# Reshaping a minibinder against GDP-mannose pyrophosphatase

The binder covers a mixed surface on GDP-mannose pyrophosphatase from an unclassified Planctomycetota bacterium, where strands and loops present aromatic and aliphatic side chains next to a more highly charged, partly helical region. The binder itself is a 63-residue minibinder, made of two helices joined by a loop. Every structure and effect described here is predicted, and none is measured.

Target sequence: MAPKDGSFRVVASREVFRGRVFRVVNKDLSLSNGRRATWNVIEHPGACSIVARFEDGDVLLLRQLRPATGETLWEIPAGTLEKGESPLDTAKREIVEETGYRARRWKKLREFYTVPGFCNEYMHVFLATDLSPATAERDADEVIRAVRVPFARALRMIDRGEIRDAKTIVGLLALRE

Starting binder sequence: DERESEERSLRGLLAFSKAMLAAYEDELANAGGNERKRKLAQEVIEDLKALIEKIQEWLEEFQ

Predicted structure:
Amino acid sequence: MAPKDGSFRVVASREVFRGRVFRVVNKDLSLSNGRRATWNVIEHPGACSIVARFEDGDVLLLRQLRPATGETLWEIPAGTLEKGESPLDTAKREIVEETGYRARRWKKLREFYTVPGFCNEYMHVFLATDLSPATAERDADEVIRAVRVPFARALRMIDRGEIRDAKTIVGLLALRE
Amino acid sequence: DERESEERSLRGLLAFSKAMLAAYEDELANAGGNERKRKLAQEVIEDLKALIEKIQEWLEEFQ
Repeated sequence: MAPKDGSFRVVASREVFRGRVFRVVNKDLSLSNGRRATWNVIEHPGACSIVARFEDGDVLLLRQLRPATGETLWEIPAGTLEKGESPLDTAKREIVEETGYRARRWKKLREFYTVPGFCNEYMHVFLATDLSPATAERDADEVIRAVRVPFARALRMIDRGEIRDAKTIVGLLALRE
Repeated sequence: DERESEERSLRGLLAFSKAMLAAYEDELANAGGNERKRKLAQEVIEDLKALIEKIQEWLEEFQ
């Protein structure tokens, strides 16, 4: 890696599109070779995902319809940060909504850019433990979509290519240690 | 050339935006009865459709 020779500087930045959730920014770059380039990137509010682990080691996974891949994928719960939410606030909301569990203990596992070639979406992966049903009263009316999977089995599913979602792989592998 | 760089970036953004659109259509399908998630997904879908249209307009200037 030659960071100095491969480096760039943003010399101008302007918003060229604004939606309700994201915006697009045009960036004029000055490259290390003296050339100029123009890039359009999506600015995203950020995201979180949750590895929810029971005391016996089971983790919670969802089956997600992903027509873009032609598949239904195994994924950990995840969601987009909303206005005024920290990543942890989002994670606490999403775990309840997607699994019906709440957690009393939280730890940051990993952070990363999901698609830095096009978008600055930044993923925050949390470990959630000390799980309990969120509300017995409310959960009676809600559809629970989460499946408990033994952790060793989840790791084998990664090895066999049955789990192919990036944030899920990152989160589960972070726990292997 | 700056024009080639911009065109390449816009074509990449177009492809990515179409992939995001498909992903959020998936999110809408997975929202179930959760009104908050459904509304958010619908808003993102509308934004992406508008953006895709804009990118296509911008790319016409490179024909």

At the outset, the binder's first helix runs past target residues R36, T38, I42, F118 and R66. Its second helix begins near the target's E82, E94, E97 and E98, then continues across target residues V16 to V24. Each round makes one or more replacements in the template, meaning the best binder design so far, and is judged against it.

## 1. G12A

Binder G12, in the first helix, only grazes target F118. The G12A variant is predicted to keep its affinity. The added methyl group rests against F118, while binder K37 stops packing against target E97. So small a gain in nonpolar contact may count for little, and the template stays.

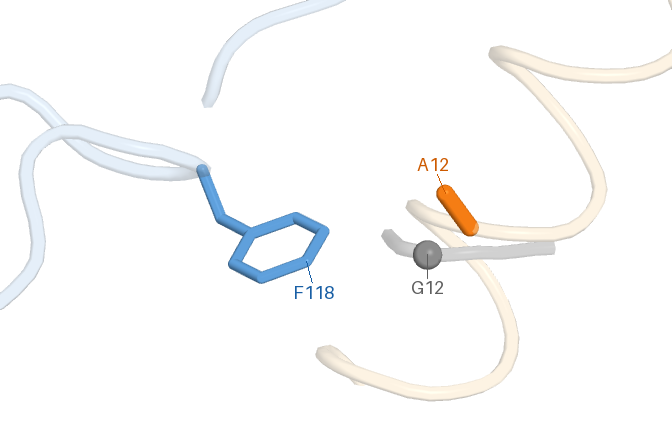
G12A beside target F118, with the old side chain gray, the new one orange and target residues blue. Here and below, any dashes link polar atoms that lie close in one sampled model; the discussion ignores those that don't recur across predictions.

## 2. A23K + E35K

Binder A23, in the first helix, brushes target R66, and binder E35, in the second, has no lasting target contact. For the A23K + E35K variant, the computed affinity improves, and it becomes the template.

Neither lysine gains a contact. Elsewhere, binder L40 settles against target V21, and binder K37 loses its packing with target E97. A more positive binder might suit the target's nearby glutamates, but the contacts offer no clear explanation, and neither replacement can be credited alone.

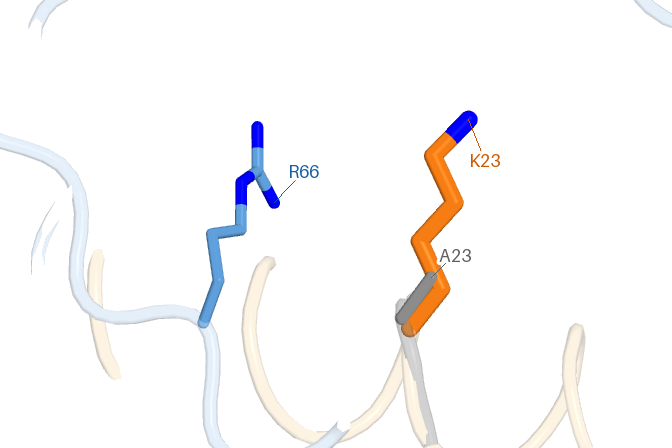
A23K beside target R66.

## 3. E2R

Binder E2, at the start of the first helix, lies against target R36. Variant E2R is predicted to be affinity-preserving. The arginine packs with target R36 and A37, but brings like charges together, so extra contact and repulsion may cancel. The template keeps E2.

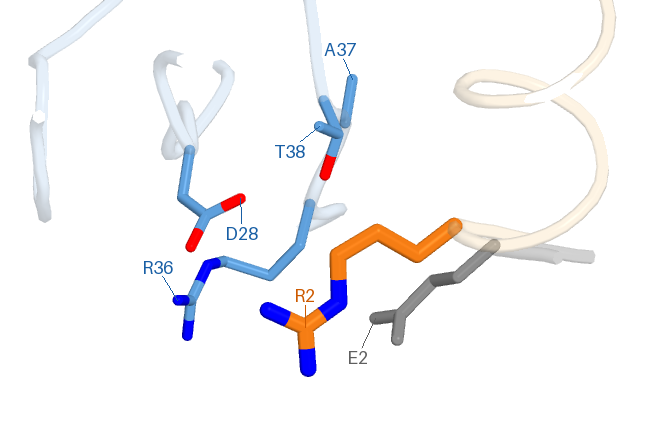
E2R with target D28, R36, A37 and T38.

## 4. E46A

Binder E46, in the second helix, forms a salt bridge with target R20. Here is the prediction for E46A: it binds the target about the same. Alanine hardly reaches R20, which suggests that the lost salt bridge is worth little, as is common where water competes for both charges. The replacement is not kept.

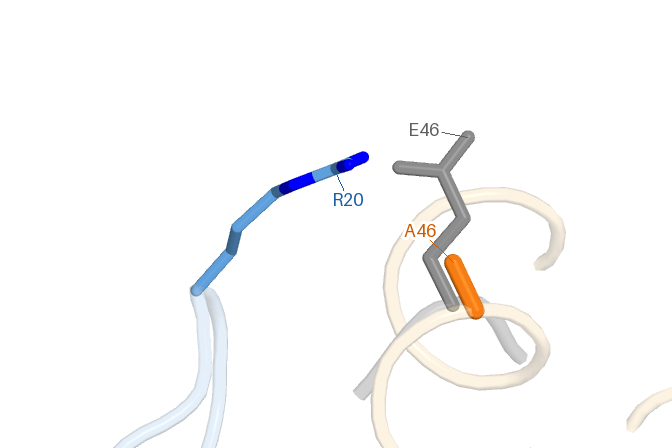
E46A beside target R20.

## 5. D26S

Binder D26, in the first helix, sits against target R66 and P67. When it comes to D26S, modelled binding stays where it was.

Serine keeps the P67 contact and hydrogen-bonds to target R66 and the backbone of target L65. Binder M20 also meets target F22, but binder D47 loses its packing with target R20 and its hydrogen bond to the backbone of target V21. Gains and losses plausibly balance, and the template is unchanged.

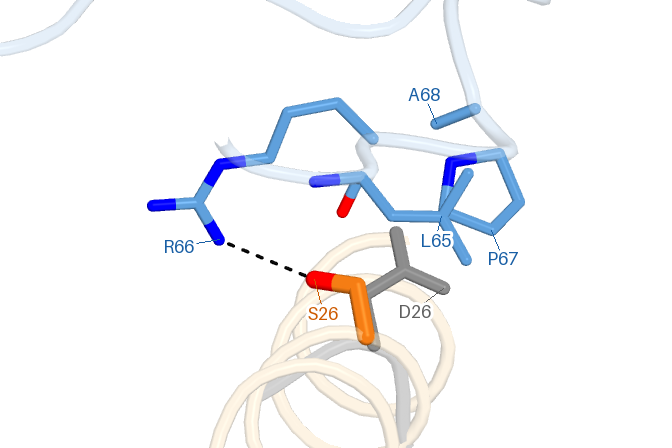
D26S with target L65, R66, P67 and A68.

## 6. E6D + L51R

Binder E6, in the first helix, contacts target T38, while binder L51, in the second, lies against target F17, F22 and V24. The E6D + L51R variant loses a great deal of predicted affinity and is dropped.

The binder can no longer be placed reliably on the target, so new contacts cannot be read. Forcing a charge onto a hydrophobic patch is a likely cause, although this round alone cannot separate the two replacements.

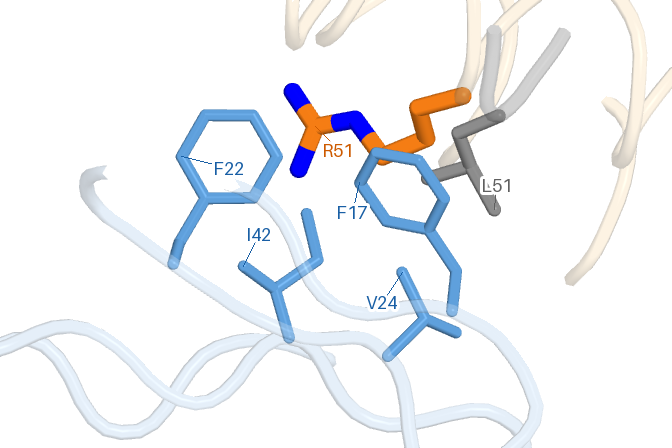
L51R with target F17, F22, V24 and I42.

## 7. N34Y

Binder N34, in the connecting loop, hydrogen-bonds to target E97. For N34Y, the expected affinity holds steady. Tyrosine packs against target E97 and R138, and binder D47 gains a hydrogen bond to the backbone of target F22. Trading a polar contact for ring packing appears to be an even exchange, and N34 stays.

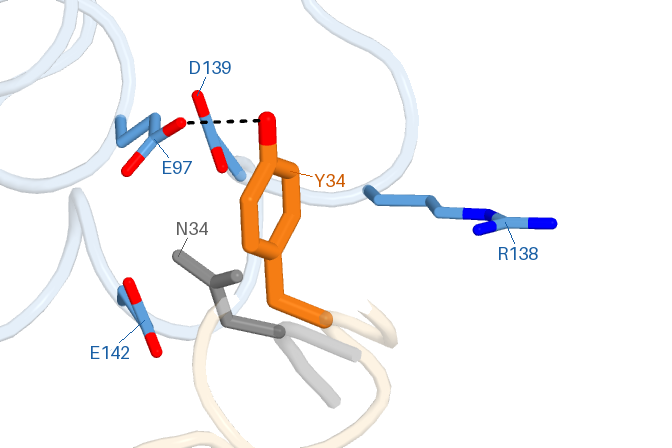
N34Y with target E97, R138, D139 and E142.

## 8. E46L

Leucine now replaces binder E46, the salt-bridge partner of target R20. Variant E46L is computed to preserve affinity. Leucine lies against R20 without pairing with its charge, again suggesting that this position does not need an acid. The template stays.

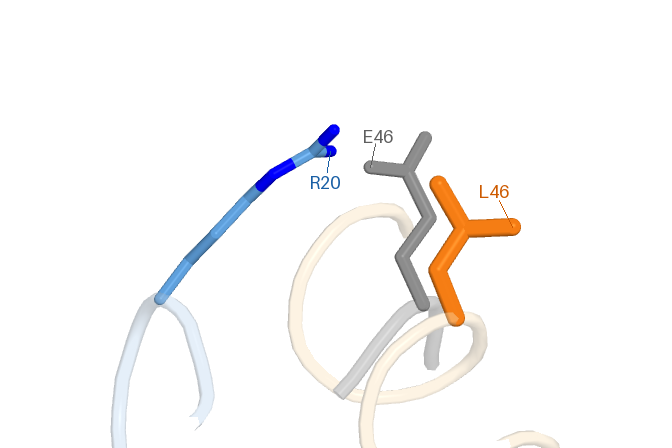
E46L beside target R20.

## 9. N30D

Binder N30, late in the first helix, touches target L65 and hydrogen-bonds to its backbone. The prediction for N30D is that it binds about as well as the template. Aspartate gives up the L65 contacts for a salt bridge with target R145. One polar interaction seems to substitute for another, and N30 is retained.

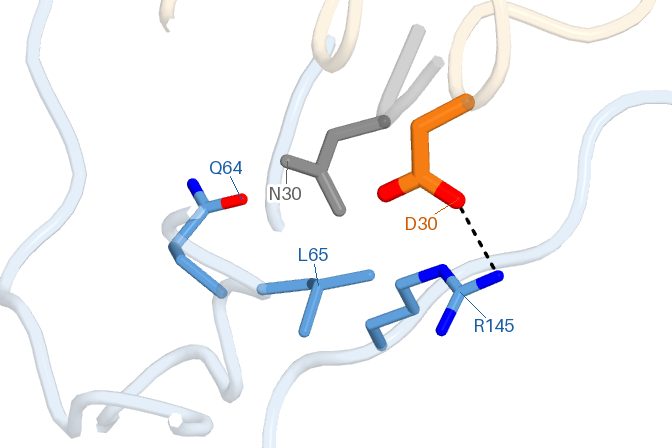
N30D with target Q64, L65 and R145.

## 10. R36H

Binder R36, early in the second helix, forms salt bridges with target E82 and E97 but also presses close to the positive target R93. With R36H, predicted binding is essentially unchanged.

Histidine packs against target R93 and E97 and hydrogen-bonds to the latter. Because it is mostly neutral, it may shed enough repulsion to offset the lost salt bridges. The template keeps its arginine.

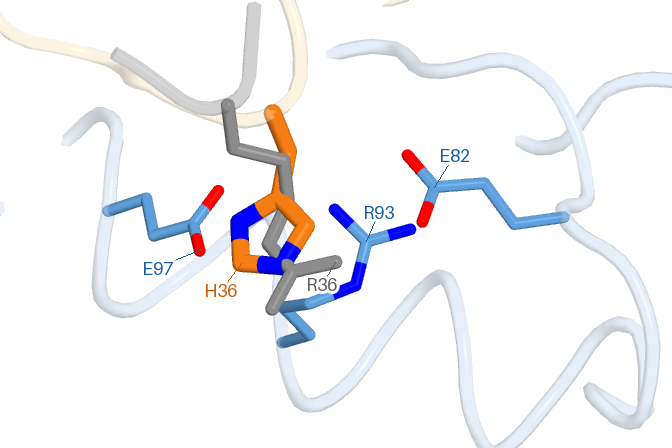
R36H with target E82, R93 and E97.

## 11. L48F

Binder L48, in the second helix, contacts target F22. The L48F variant gains predicted affinity and becomes the template, carrying both earlier lysines with it.

Phenylalanine keeps the F22 contact and extends to target I42, while binder D47 gains a hydrogen bond to the backbone of target F22. The larger ring probably fills space that leucine leaves open, shielding more hydrophobic surface from water.

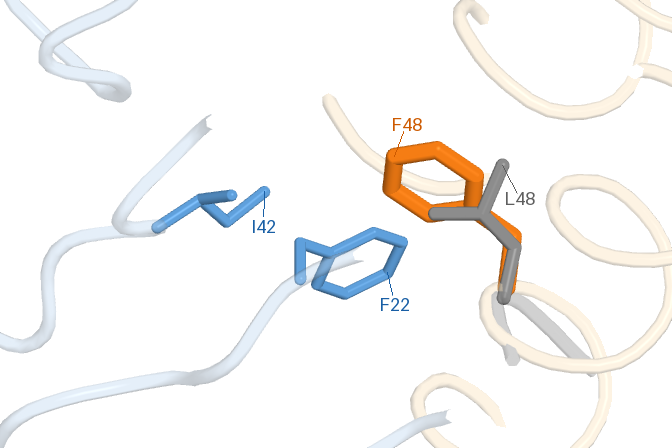
L48F with target F22 and I42.

## 12. E46D

In this template, binder E46 has no persistent contact with the target. For E46D, the modelled affinity holds steady. The shorter acid finds no stable partner either, so there is apparently little to gain or lose, and it is not adopted.

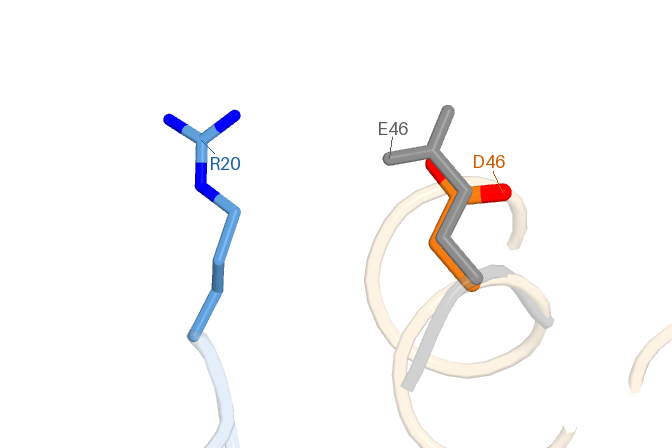
E46D beside target R20.

## 13. V44F

Binder V44, a helical turn before F48, touches target V21. Variant V44F is predicted to be strongly affinity-enhancing and becomes the template.

The ring spans target V21, F22, H44, P45 and T80. Hydrogen bonds appear from binder Y24 to target H44 and from binder N34 to target E97. Binder E43 gains contact with target V21 as binder L40 loses it, and binder S5 parts from target A37. The likely reason for the gain is that phenylalanine fills a space beyond valine's reach, perhaps steadying the surrounding contacts too.

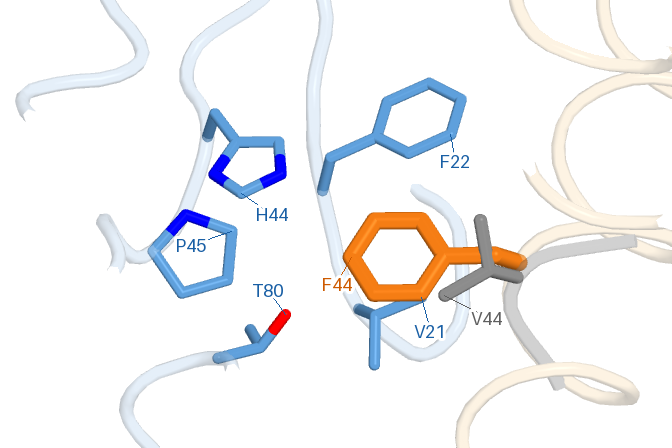
V44F with target V21, F22, H44, P45 and T80.

## 14. E43Q

Binder E43, in the second helix, rests against target R20 and V21. As for E43Q, it is expected to bind the target about the same. Glutamine makes the same contacts, suggesting that the negative charge contributes little here. The template keeps E43.

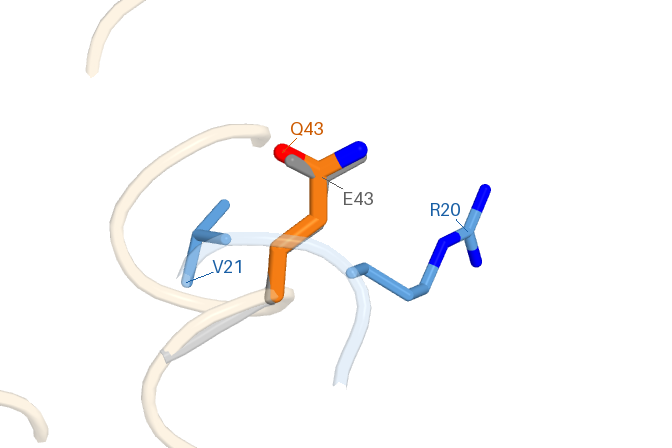
E43Q with target R20 and V21.

## 15. E43Q + A50E

Binder E43 touches target R20 and V21, and binder A50, farther along the same helix, touches target F17. When it comes to E43Q + A50E, computed binding stays where it was.

Both positions keep their packing, and binder E50 and D47 each form a salt bridge with target R20. As at binder position 46, pairing with this arginine seems to bring little net benefit. Neither replacement is carried forward.

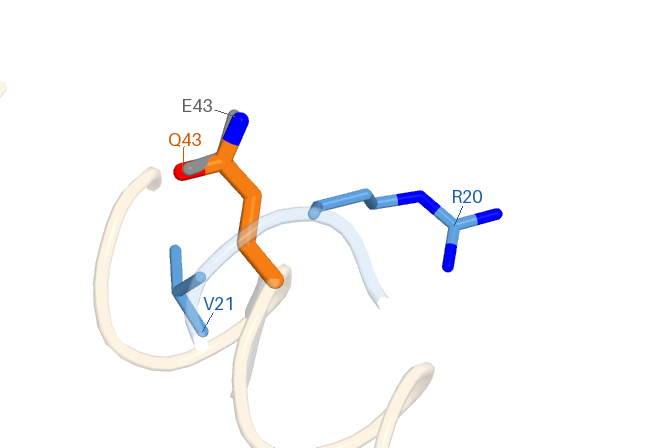
E43Q, from E43Q + A50E, with target R20 and V21.

## 16. F44Q

Binder F44 lies among target V21, F22, H44, P45 and T80. The F44Q variant loses much of its predicted affinity, so F44 stays.

Glutamine reaches only V21. Binder Y24 loses its hydrogen bond to target H44, and binder N30 and L40 part from target Q64 and T80 respectively, although binder S5 regains target A37. A flexible polar side chain apparently cannot fill this space as the broad nonpolar ring does, just as the small valine cannot.

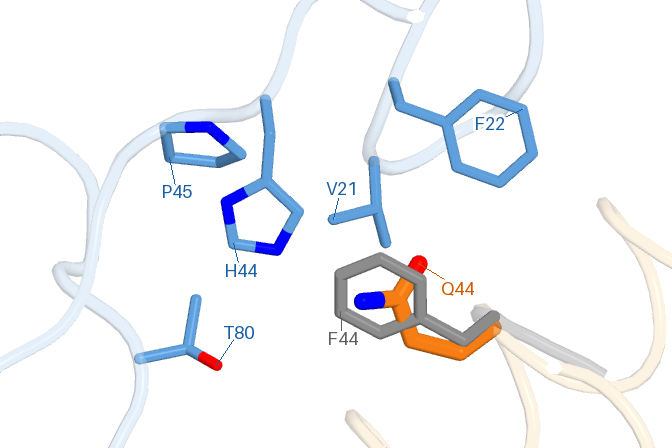
F44Q with target V21, F22, H44, P45 and T80.

## 17. E46W

Binder E46 now makes only glancing contact with target R20. For E46W, the predicted affinity remains level. Tryptophan lies against R20, while binder K37 loses its packing with target E98. With small, acidic, aliphatic and aromatic residues all faring alike, position 46 probably sits at the tolerant rim of the interface. The template stays.

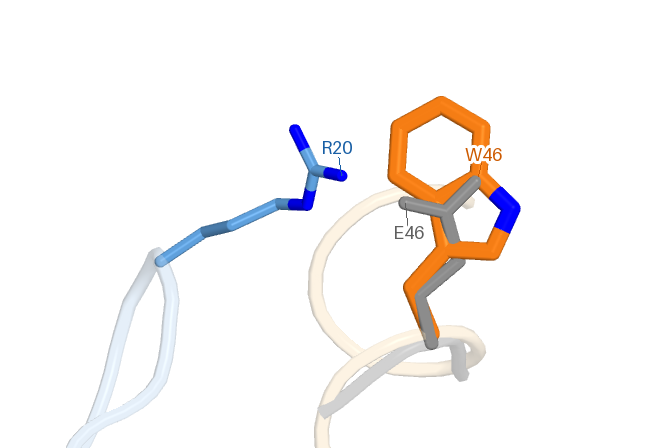
E46W beside target R20.

## 18. L51R

Binder L51, which contacts target F17, F22 and V24, is now replaced on its own. Variant L51R is predicted to be sharply affinity-lowering and is discarded.

Once more, no reliable bound arrangement emerges. L51R is therefore enough to produce a large loss like that of round 6, while the effect of E6D alone remains unknown. Arginine would presumably have to shed water to enter this nonpolar patch, with no opposite charge to compensate.

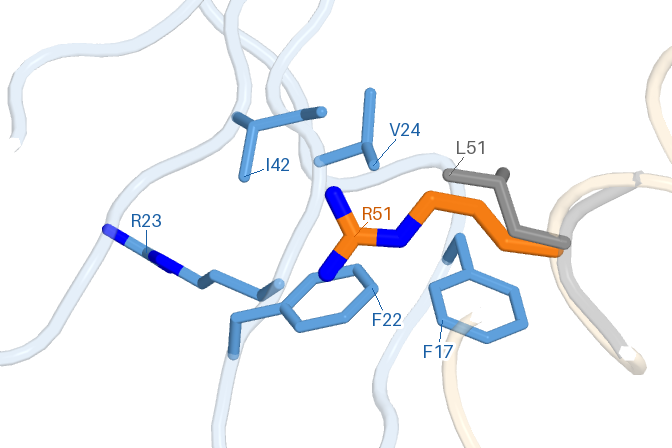
L51R laid onto the earlier design's pose, with target F17, F22, R23, V24 and I42.

## The resulting design

The best design overall is the template from round 13, carrying A23K + E35K + V44F + L48F. It is predicted to bind far better than the starting design, and its interface is modelled with confidence.

Final binder sequence: DERESEERSLRGLLAFSKAMLAKYEDELANAGGNKRKRKLAQEFIEDFKALIEKIQEWLEEFQ

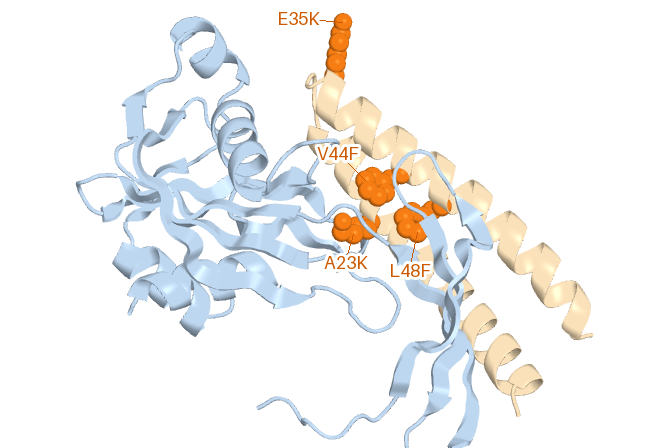
The whole final complex, with the target pale blue, the binder pale orange and side chains that differ from the start as orange spheres.

## What this target wants

The predictions favor a hydrophobic stripe at binder positions 44, 48 and 51, gathered around target F22. Phenylalanine at 44 gives the largest predicted gain, reaching target H44, P45 and T80. Phenylalanine at 48 extends to target I42, and leucine at 51 covers target F17 and V24. Lysines at binder positions 23 and 35 are favored as a pair, for uncertain reasons.

Binder L13 and F16 add nonpolar contact around target I42, and binder D47 hydrogen-bonds to the backbone of target R20 and V21, although no round tests these positions. Binder position 46 accepts varied side chains, and rearranging polar contacts at 26, 30, 34 or 36 leaves predicted binding about the same.

The predictions argue against relying on extra salt bridges to target R20 and, above all, against a small or polar side chain at binder position 44 or a charged one such as arginine at 51.